Researcher: The target is a cytoplasmic protein from Neisseriaceae, possibly just one domain of it: MPNRFQVASSSGNKMTNLSTDEALGAAAIAAHQFSFKNKAYLLPPQRCGCFSCLAIFRSTELEEGDFVPEDDGQFTACCPYCGIDSVIGENCGYAITPELLAAMQDYWF

The starting design is a 69-residue minibinder: NQEMIEFFEEYIEYLKKRGQEKGLEQAERMYEAVVEQARTGSPPSFRMLKIAARFERIKRRIRARIAAQ

Co-folded model of the target and the binder:
């Protein structure tokens, strides 16, 4: 009675062997909100990632010139490697992993 | 849009000068999407709308970084 859905025949479909693909997609969408007006939360040392170029780096690599002002005086980080305003840090509650960053790249770019 | 095409060519050159290999892969993907959009004249895909929404911010920031060299 194994209706484990061979429909998941999706193995050749690159399901990554985990049923967590839906969770990864949801995280990729939700984590985006932390890439905007994010200077204050990026100040503490933490792991960061860029979902444009996929670099993973420490927040201490961000310099004053990497932050750009928004209309309300808050600032948004730009990646110190590729320059795109697509930086998130682990203090947002999402682990900064190559898998998350790649999923975000695919969805947002 | 010719302006986007010209910008992404400029951006790709900037990344090459800096040796940013992963950034180049992404910049080339965006460039290819912009060129394909221009070639077909189709309504923009959701992906193209997202690129377009960020375009002025990206352009301004990258050009400022290039000018500071």
């Amino acid at each position: 009675m194994p209706n484990r859905f061979q429909v998941a025949s999706s193995s050749g479909n690159k399901m990554t062997n985990l049923s967590t693909d839906e969770a990864l997609g949801a995280a990729a969408i939700a984590a985006h909100q932390f890439s905007f007006k994010n200077k204050a939360y990026l100040l503490p040392p933490q792991r960061c990632g860029c979902f444009s170029c996929l670099a993973i780096f420490r927040s201490t690599e961000l310099e004053e010139g990497d932050f750009v002002p928004e209309d309300d005086g808050q600032f948004t980080a730009c990646c110190p490697y590729c320059g795109i305003d697509s930086v998130i840090g682990e203090n947002c509650g999402y682990a900064i992993t190559p898998e998350l960053l790649a999923a975000m790249q695919d969805y947002w770019f | 849009n010719q302006e986007m095409i010209e910008f992404f060519e400029e951006y790709i050159e900037y990344l090459k000068k800096r040796g940013q290999e992963k950034g180049l892969e992404q910049a080339e993907r965006m460039y290819e999407a912009v060129v394909e959009q221009a070639r077909t004249g189709s309504p923009p895909s959701f992906r193209m709308l997202k690129i377009a929404a960020r375009f002025e911010r990206i352009k301004r920031r990258i050009r400022a970084r290039i000018a500071a060299q």

Where does it sit?

Modeller: It covers the target's loop from Cys78 to Asp85, the nearby acids Asp66 and Glu70, and the tail from Gln105 to Phe109. All structures and outcomes here are computed predictions, not measurements. Each mutant is compared with the incumbent, the best design so far.

Researcher: Binder Lys22, in helix 2, grazes target Cys53. Before I order K22P, does it hurt binding?

Modeller: Yes, predicted binding suffers. Proline brushes target Cys53, Leu54 and Ala55, contacts that don't explain the loss.

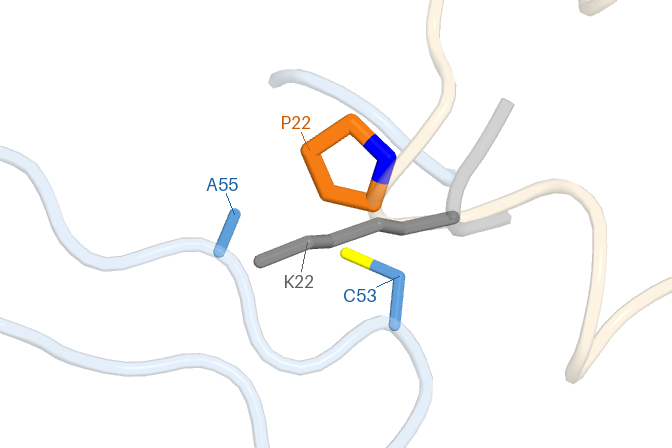
K22P beside target Cys53 and Ala55, with the old side chain gray, the new one orange and target residues blue. These views use one predicted model apiece and draw its polar contacts as dashes; the text follows the consensus of the predictions, so the two can differ.

Researcher: Binder Gln20, in a loop, rests on target Tyr81, and Arg47 and Arg54, in helix 3, on target Phe109. Tag Q20T with R47P and R54K: better, worse or tie?

Modeller: Far worse, with no reliable pose predicted. Proline may disturb helix 3, though any of the three could be responsible.

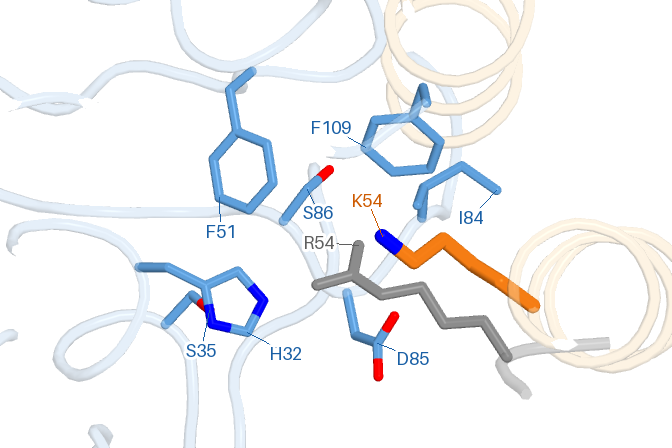
R54K on the incumbent's pose, near target Ile84, Asp85 and Phe109.

Researcher: Rate Q20E, K22P and R61N together. The old residues touch target Tyr81, Cys53 and Val68, respectively.

Modeller: Highly beneficial, by prediction, making this the incumbent. Those contacts persist, and Asn61 in helix 3 adds target Cys78, perhaps fitting more snugly than arginine. K22P alone was unfavorable, so its partners or the combination probably account for the gain.

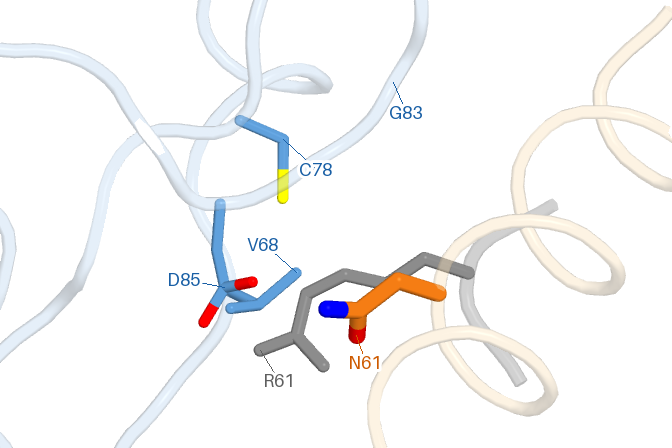
R61N among target Val68, Cys78, Gly83 and Asp85.

Researcher: In helix 1, binder Tyr11 hydrogen-bonds to the target's Cys82 backbone and Leu15 touches that cysteine. Tyr11 and Ile58 contact target Ile84, while Arg47 holds Phe109. Do Y11K, L15E, R47A and I58K hurt?

Modeller: Yes, severely: the prediction finds no dependable pose. Three new charges facing a largely nonpolar patch are a plausible cause.

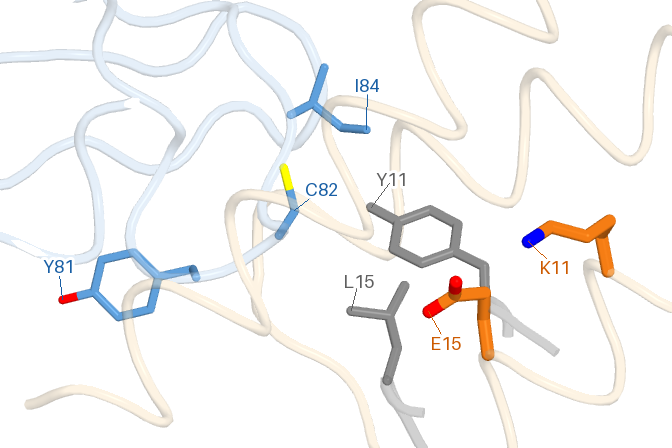
Y11K and L15E on the incumbent's pose, by target Tyr81, Cys82 and Ile84.

Researcher: Binder Lys50, in helix 3, bonds to the target's Tyr107 backbone and lies against Trp108. Tyr11, Pro22 and Asn61 touch the target as before. How would you tag Y11V, P22V, K50V and N61G?

Modeller: Far worse, with no credible complex modelled. Valine cannot replace the side-chain hydrogen bonds of Tyr11 or Lys50, and glycine may loosen helix 3.

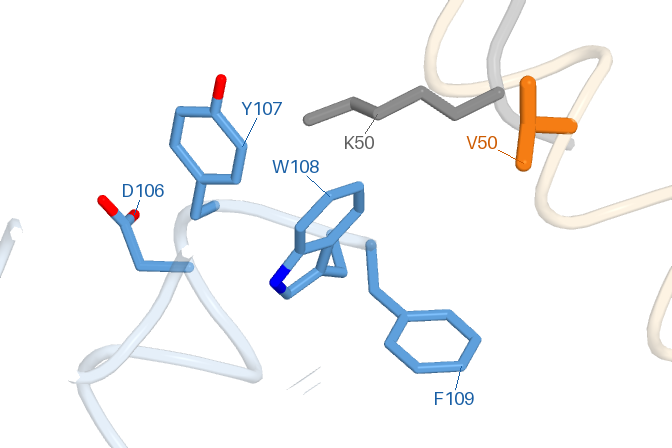
K50V on the incumbent's pose, facing target Asp106 through Phe109.

Researcher: Binder Arg57, in helix 3, forms salt bridges with target Glu70 and Asp85. Glu20 meets target Tyr81, and Lys50 the tail. Rate E20K, K50R and R57L.

Modeller: Very harmful, most likely, as no convincing pose emerges. Leucine would leave two acids without their partner, though that effect isn't isolated.

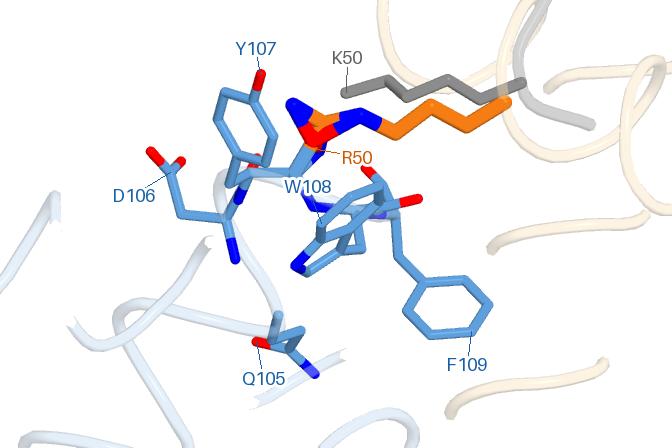
K50R beside target Gln105 through Phe109.

Researcher: Binder Arg29, in helix 2, hydrogen-bonds to target Gln105, and Arg54 pairs with Asp85 and touches Phe109. Glu20 and Arg57 are unchanged. Would E20S, R29P, R54P and R57L hurt?

Modeller: Yes, badly; the modelled placement becomes unreliable. Two prolines within helices probably damage the fold, while both arginines serving target Asp85 disappear.

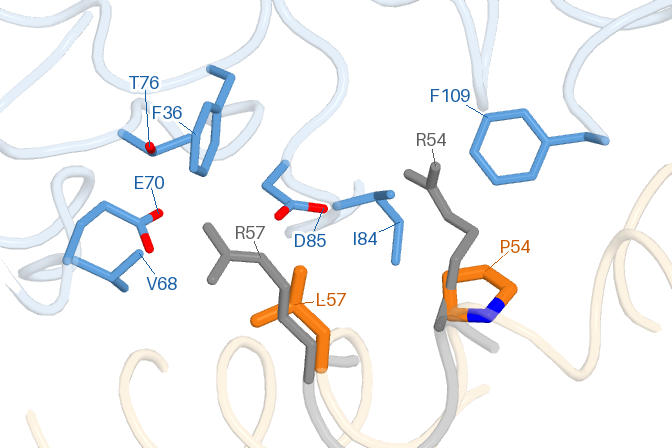
R57L and R54P near target Glu70, Asp85 and Phe109.

Researcher: Tag E20K, R29Q and R57H, which replace residues contacting target Tyr81, Gln105 and the Glu70–Asp85 pair.

Modeller: Far worse in the prediction. Lys20 adds a bond to the target's Pro80 backbone, but Gln29 loses steady contact. His57 and Asn61 hydrogen-bond to target Asp85, apparently a poor substitute for two salt bridges.

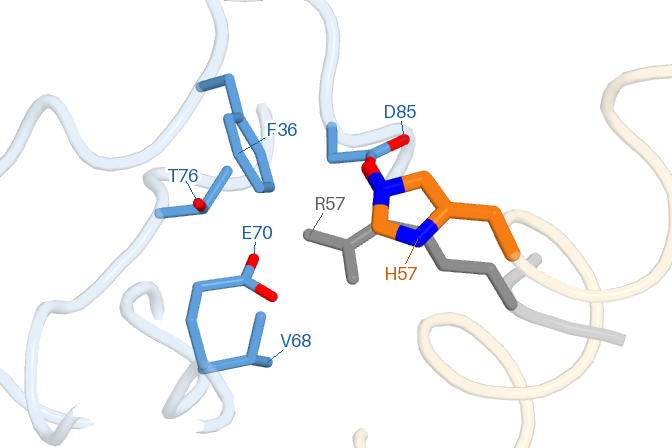
R57H near target Glu70 and Asp85.

Researcher: Binder Arg29 bonds to target Gln105, Arg47 to the Phe109 backbone, and Ile58 rests on Ile84. Leu49, in helix 3, has no lasting target contact. Rate R29K, R47K, L49A and I58M.

Modeller: Beneficial, most likely, and this becomes the incumbent. Lys29 and Ala49 make no steady contact, Lys47 only skims target Phe109, and Met58 stays on Ile84. The contacts don't explain the gain, but both arginines seem dispensable.

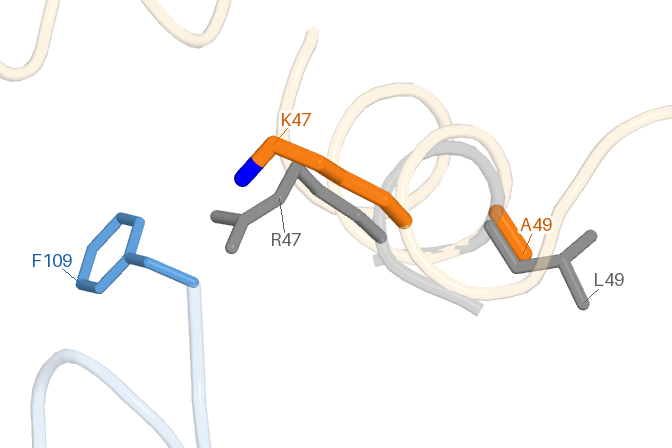
R47K and L49A, with target Phe109.

Researcher: Binder Glu20 now lacks steady contact, Pro22 rests on target Cys53, Asn61 on Val68 and Cys78, and Ile62 on Gly83. Do E20Q, P22K, N61Y and I62V hurt?

Modeller: Yes, predicted binding falls. Gln20 reaches target Tyr81 and Tyr61 bonds to Asp66, but Lys22 only grazes Cys53 and Val62 loses contact. Binder Lys50 and Arg65 each lose a bond to the target backbone, suggesting that the bulky tyrosine may shift the fit.

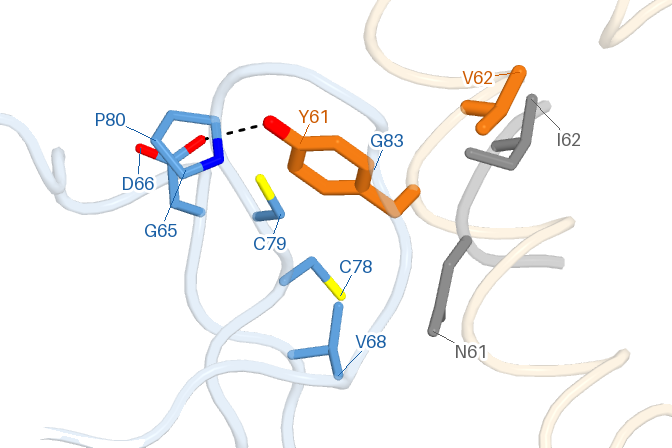
N61Y and I62V near target Asp66, Cys78 and Gly83.

Researcher: Binder Arg65, late in helix 3, pairs with target Asp66, bonds to the Cys79 backbone and touches Gly83. Pro22 meets target Cys53, and Gln26, in helix 2, Gln105. Tag P22Y, Q26N and R65M.

Modeller: Far worse, as computed. Tyr22 spreads onto target Ala55 and Tyr81, and Asn26 bonds to Ser52. Met65 lies against target Cys82 and Gly83 but makes neither of arginine's polar links, a loss the added contacts probably can't repay.

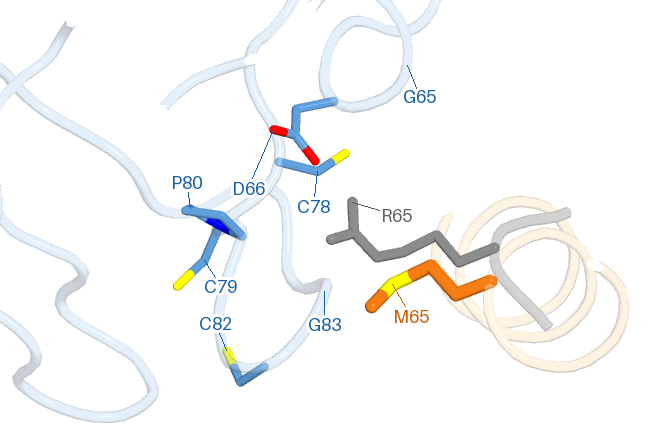
R65M near target Asp66, Cys79, Cys82 and Gly83.

Researcher: Binder Lys50 now bonds to the target backbone at Tyr107 and Phe109, and touches Trp108. Rate K50P.

Modeller: Very harmful, most likely; no trustworthy pose remains. Proline removes the amine serving those backbone oxygens and may kink helix 3, and the two effects can't be separated.

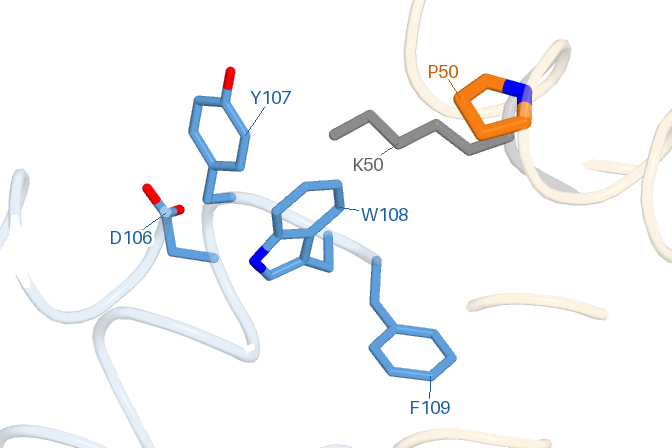
K50P on the incumbent's pose, opposite target Asp106 through Phe109.

Researcher: Does R65I hurt, given binder Arg65's links to target Asp66, Cys79 and Gly83?

Modeller: Yes, predicted binding drops sharply. Isoleucine touches target Cys78 and Gly83 without a salt bridge or hydrogen bond, and binder Leu15 leaves Cys82. This lone mutation suggests that nonpolar packing cannot replace arginine here.

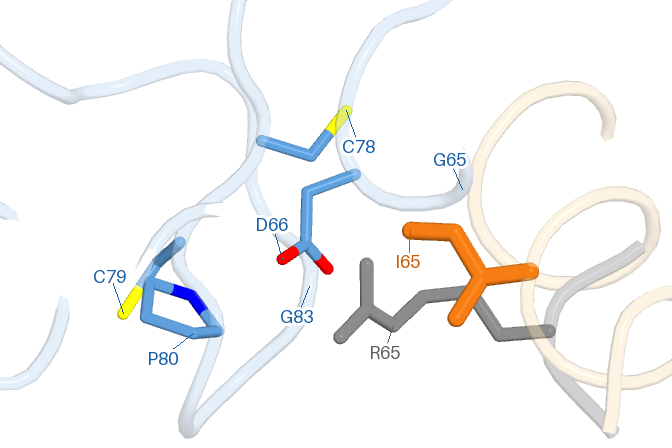
R65I near target Asp66, Cys78 and Gly83.

Researcher: Binder Leu15 touches target Cys82, Arg54 bonds to the Trp108 backbone and lies on Phe109, Ile62 meets Gly83, and Arg65 pairs with Asp66. Tag L15Q, R54N, I62F and R65M.

Modeller: Far worse, with no secure placement predicted. Losing both arginines probably weakens separate parts of the interface, and phenylalanine may crowd the target loop.

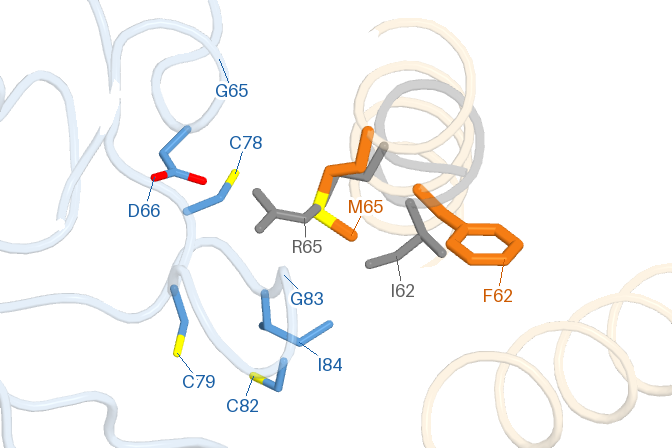
R65M and I62F on the incumbent's pose, near target Asp66, Gly83 and Ile84.

Researcher: Binder Gly23, in helix 2, lightly brushes target Cys53 and Cys82. Rate G23A.

Modeller: Beneficial, most likely, so it becomes the incumbent. The methyl group settles against target Cys82, and binder Lys50 gains a bond to the Asp106 backbone, although Leu15 and Pro22 lose packing. Alanine plausibly fills a small gap and steadies the helix.

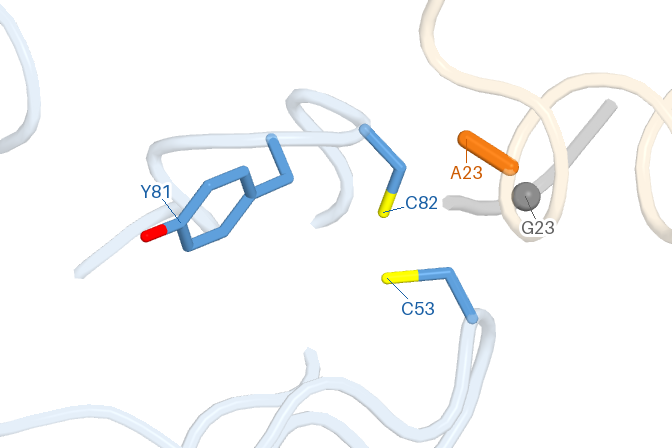
G23A beside target Cys53, Tyr81 and Cys82.

Researcher: Binder Pro22 skims target Cys53, Arg57 bridges Glu70 and Asp85, and Arg65 binds Asp66 and now the Pro80 backbone. Would P22I, R57Y and R65Q hurt?

Modeller: Yes, greatly; the modelled pose is no longer dependable. Neutral replacements for both arginines probably leave the three target acids poorly matched.

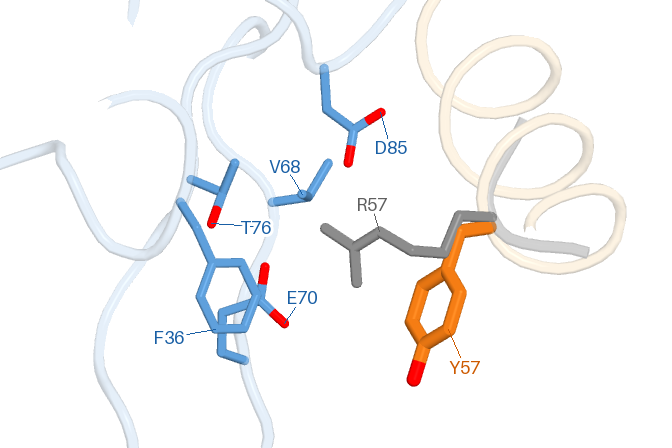
R57Y on the incumbent's pose, near target Glu70 and Asp85.

Researcher: Binder Tyr11 still bonds to the target's Cys82 backbone and rests on Ile84. Tag Y11F.

Modeller: Far worse, by prediction. The ring stays on target Ile84, but the hydrogen bond goes with the hydroxyl. Binder Lys50 also loses contacts with target Asp106 and Phe109, while Gln26 and Lys47 gain some packing. That one hydroxyl appears to help position the whole binder.

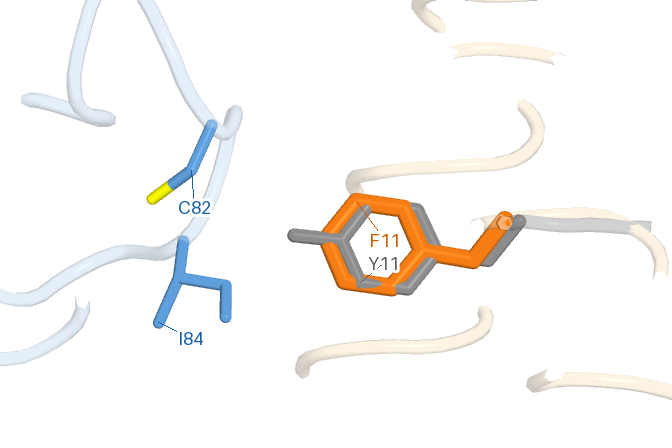
Y11F beside target Cys82 and Ile84.

Researcher: Which design comes out best overall?

Modeller: The one carrying Q20E, K22P, G23A, R29K, R47K, L49A, I58M and R61N: NQEMIEFFEEYIEYLKKRGEEPALEQAEKMYEAVVEQARTGSPPSFKMAKIAARFERMKRNIRARIAAQ

Its predicted interface is confident and ranks far above the starting one.

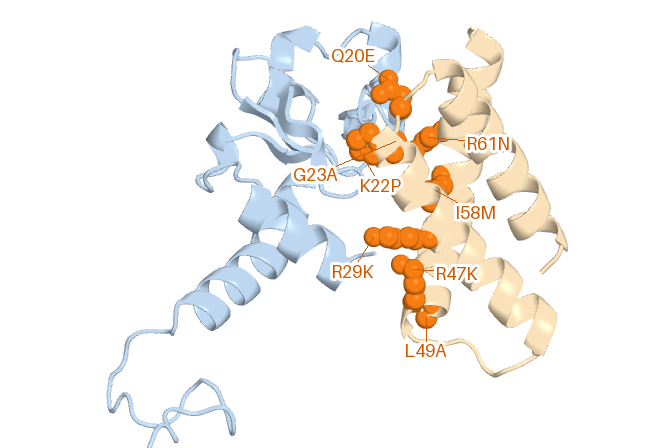
The final complex, with the target pale blue, the binder pale orange and side chains that differ from the start as orange spheres.

Researcher: What does this target want from a binder?

Modeller: The predictions favor hydrogen-bond donors for its exposed backbone and positive charge for its acids. Single mutations support binder Tyr11 for target Cys82, Arg65 for Asp66 and the neighboring loop, and, less cleanly, Lys50 for the tail. Binder Arg57, between target Glu70 and Asp85, and Arg54, at Trp108 and Phe109, also look important, though they only change alongside other residues.

Around these, the predictions favor modest packing: binder Ala23 on target Cys82 and, more tentatively, Met58 on Ile84, Asn61 on Val68 and Cys78, and Ile62 on Gly83. They argue against prolines within helix 3, charges facing target Cys82 and Ile84, and trading a polar anchor for extra nonpolar contact.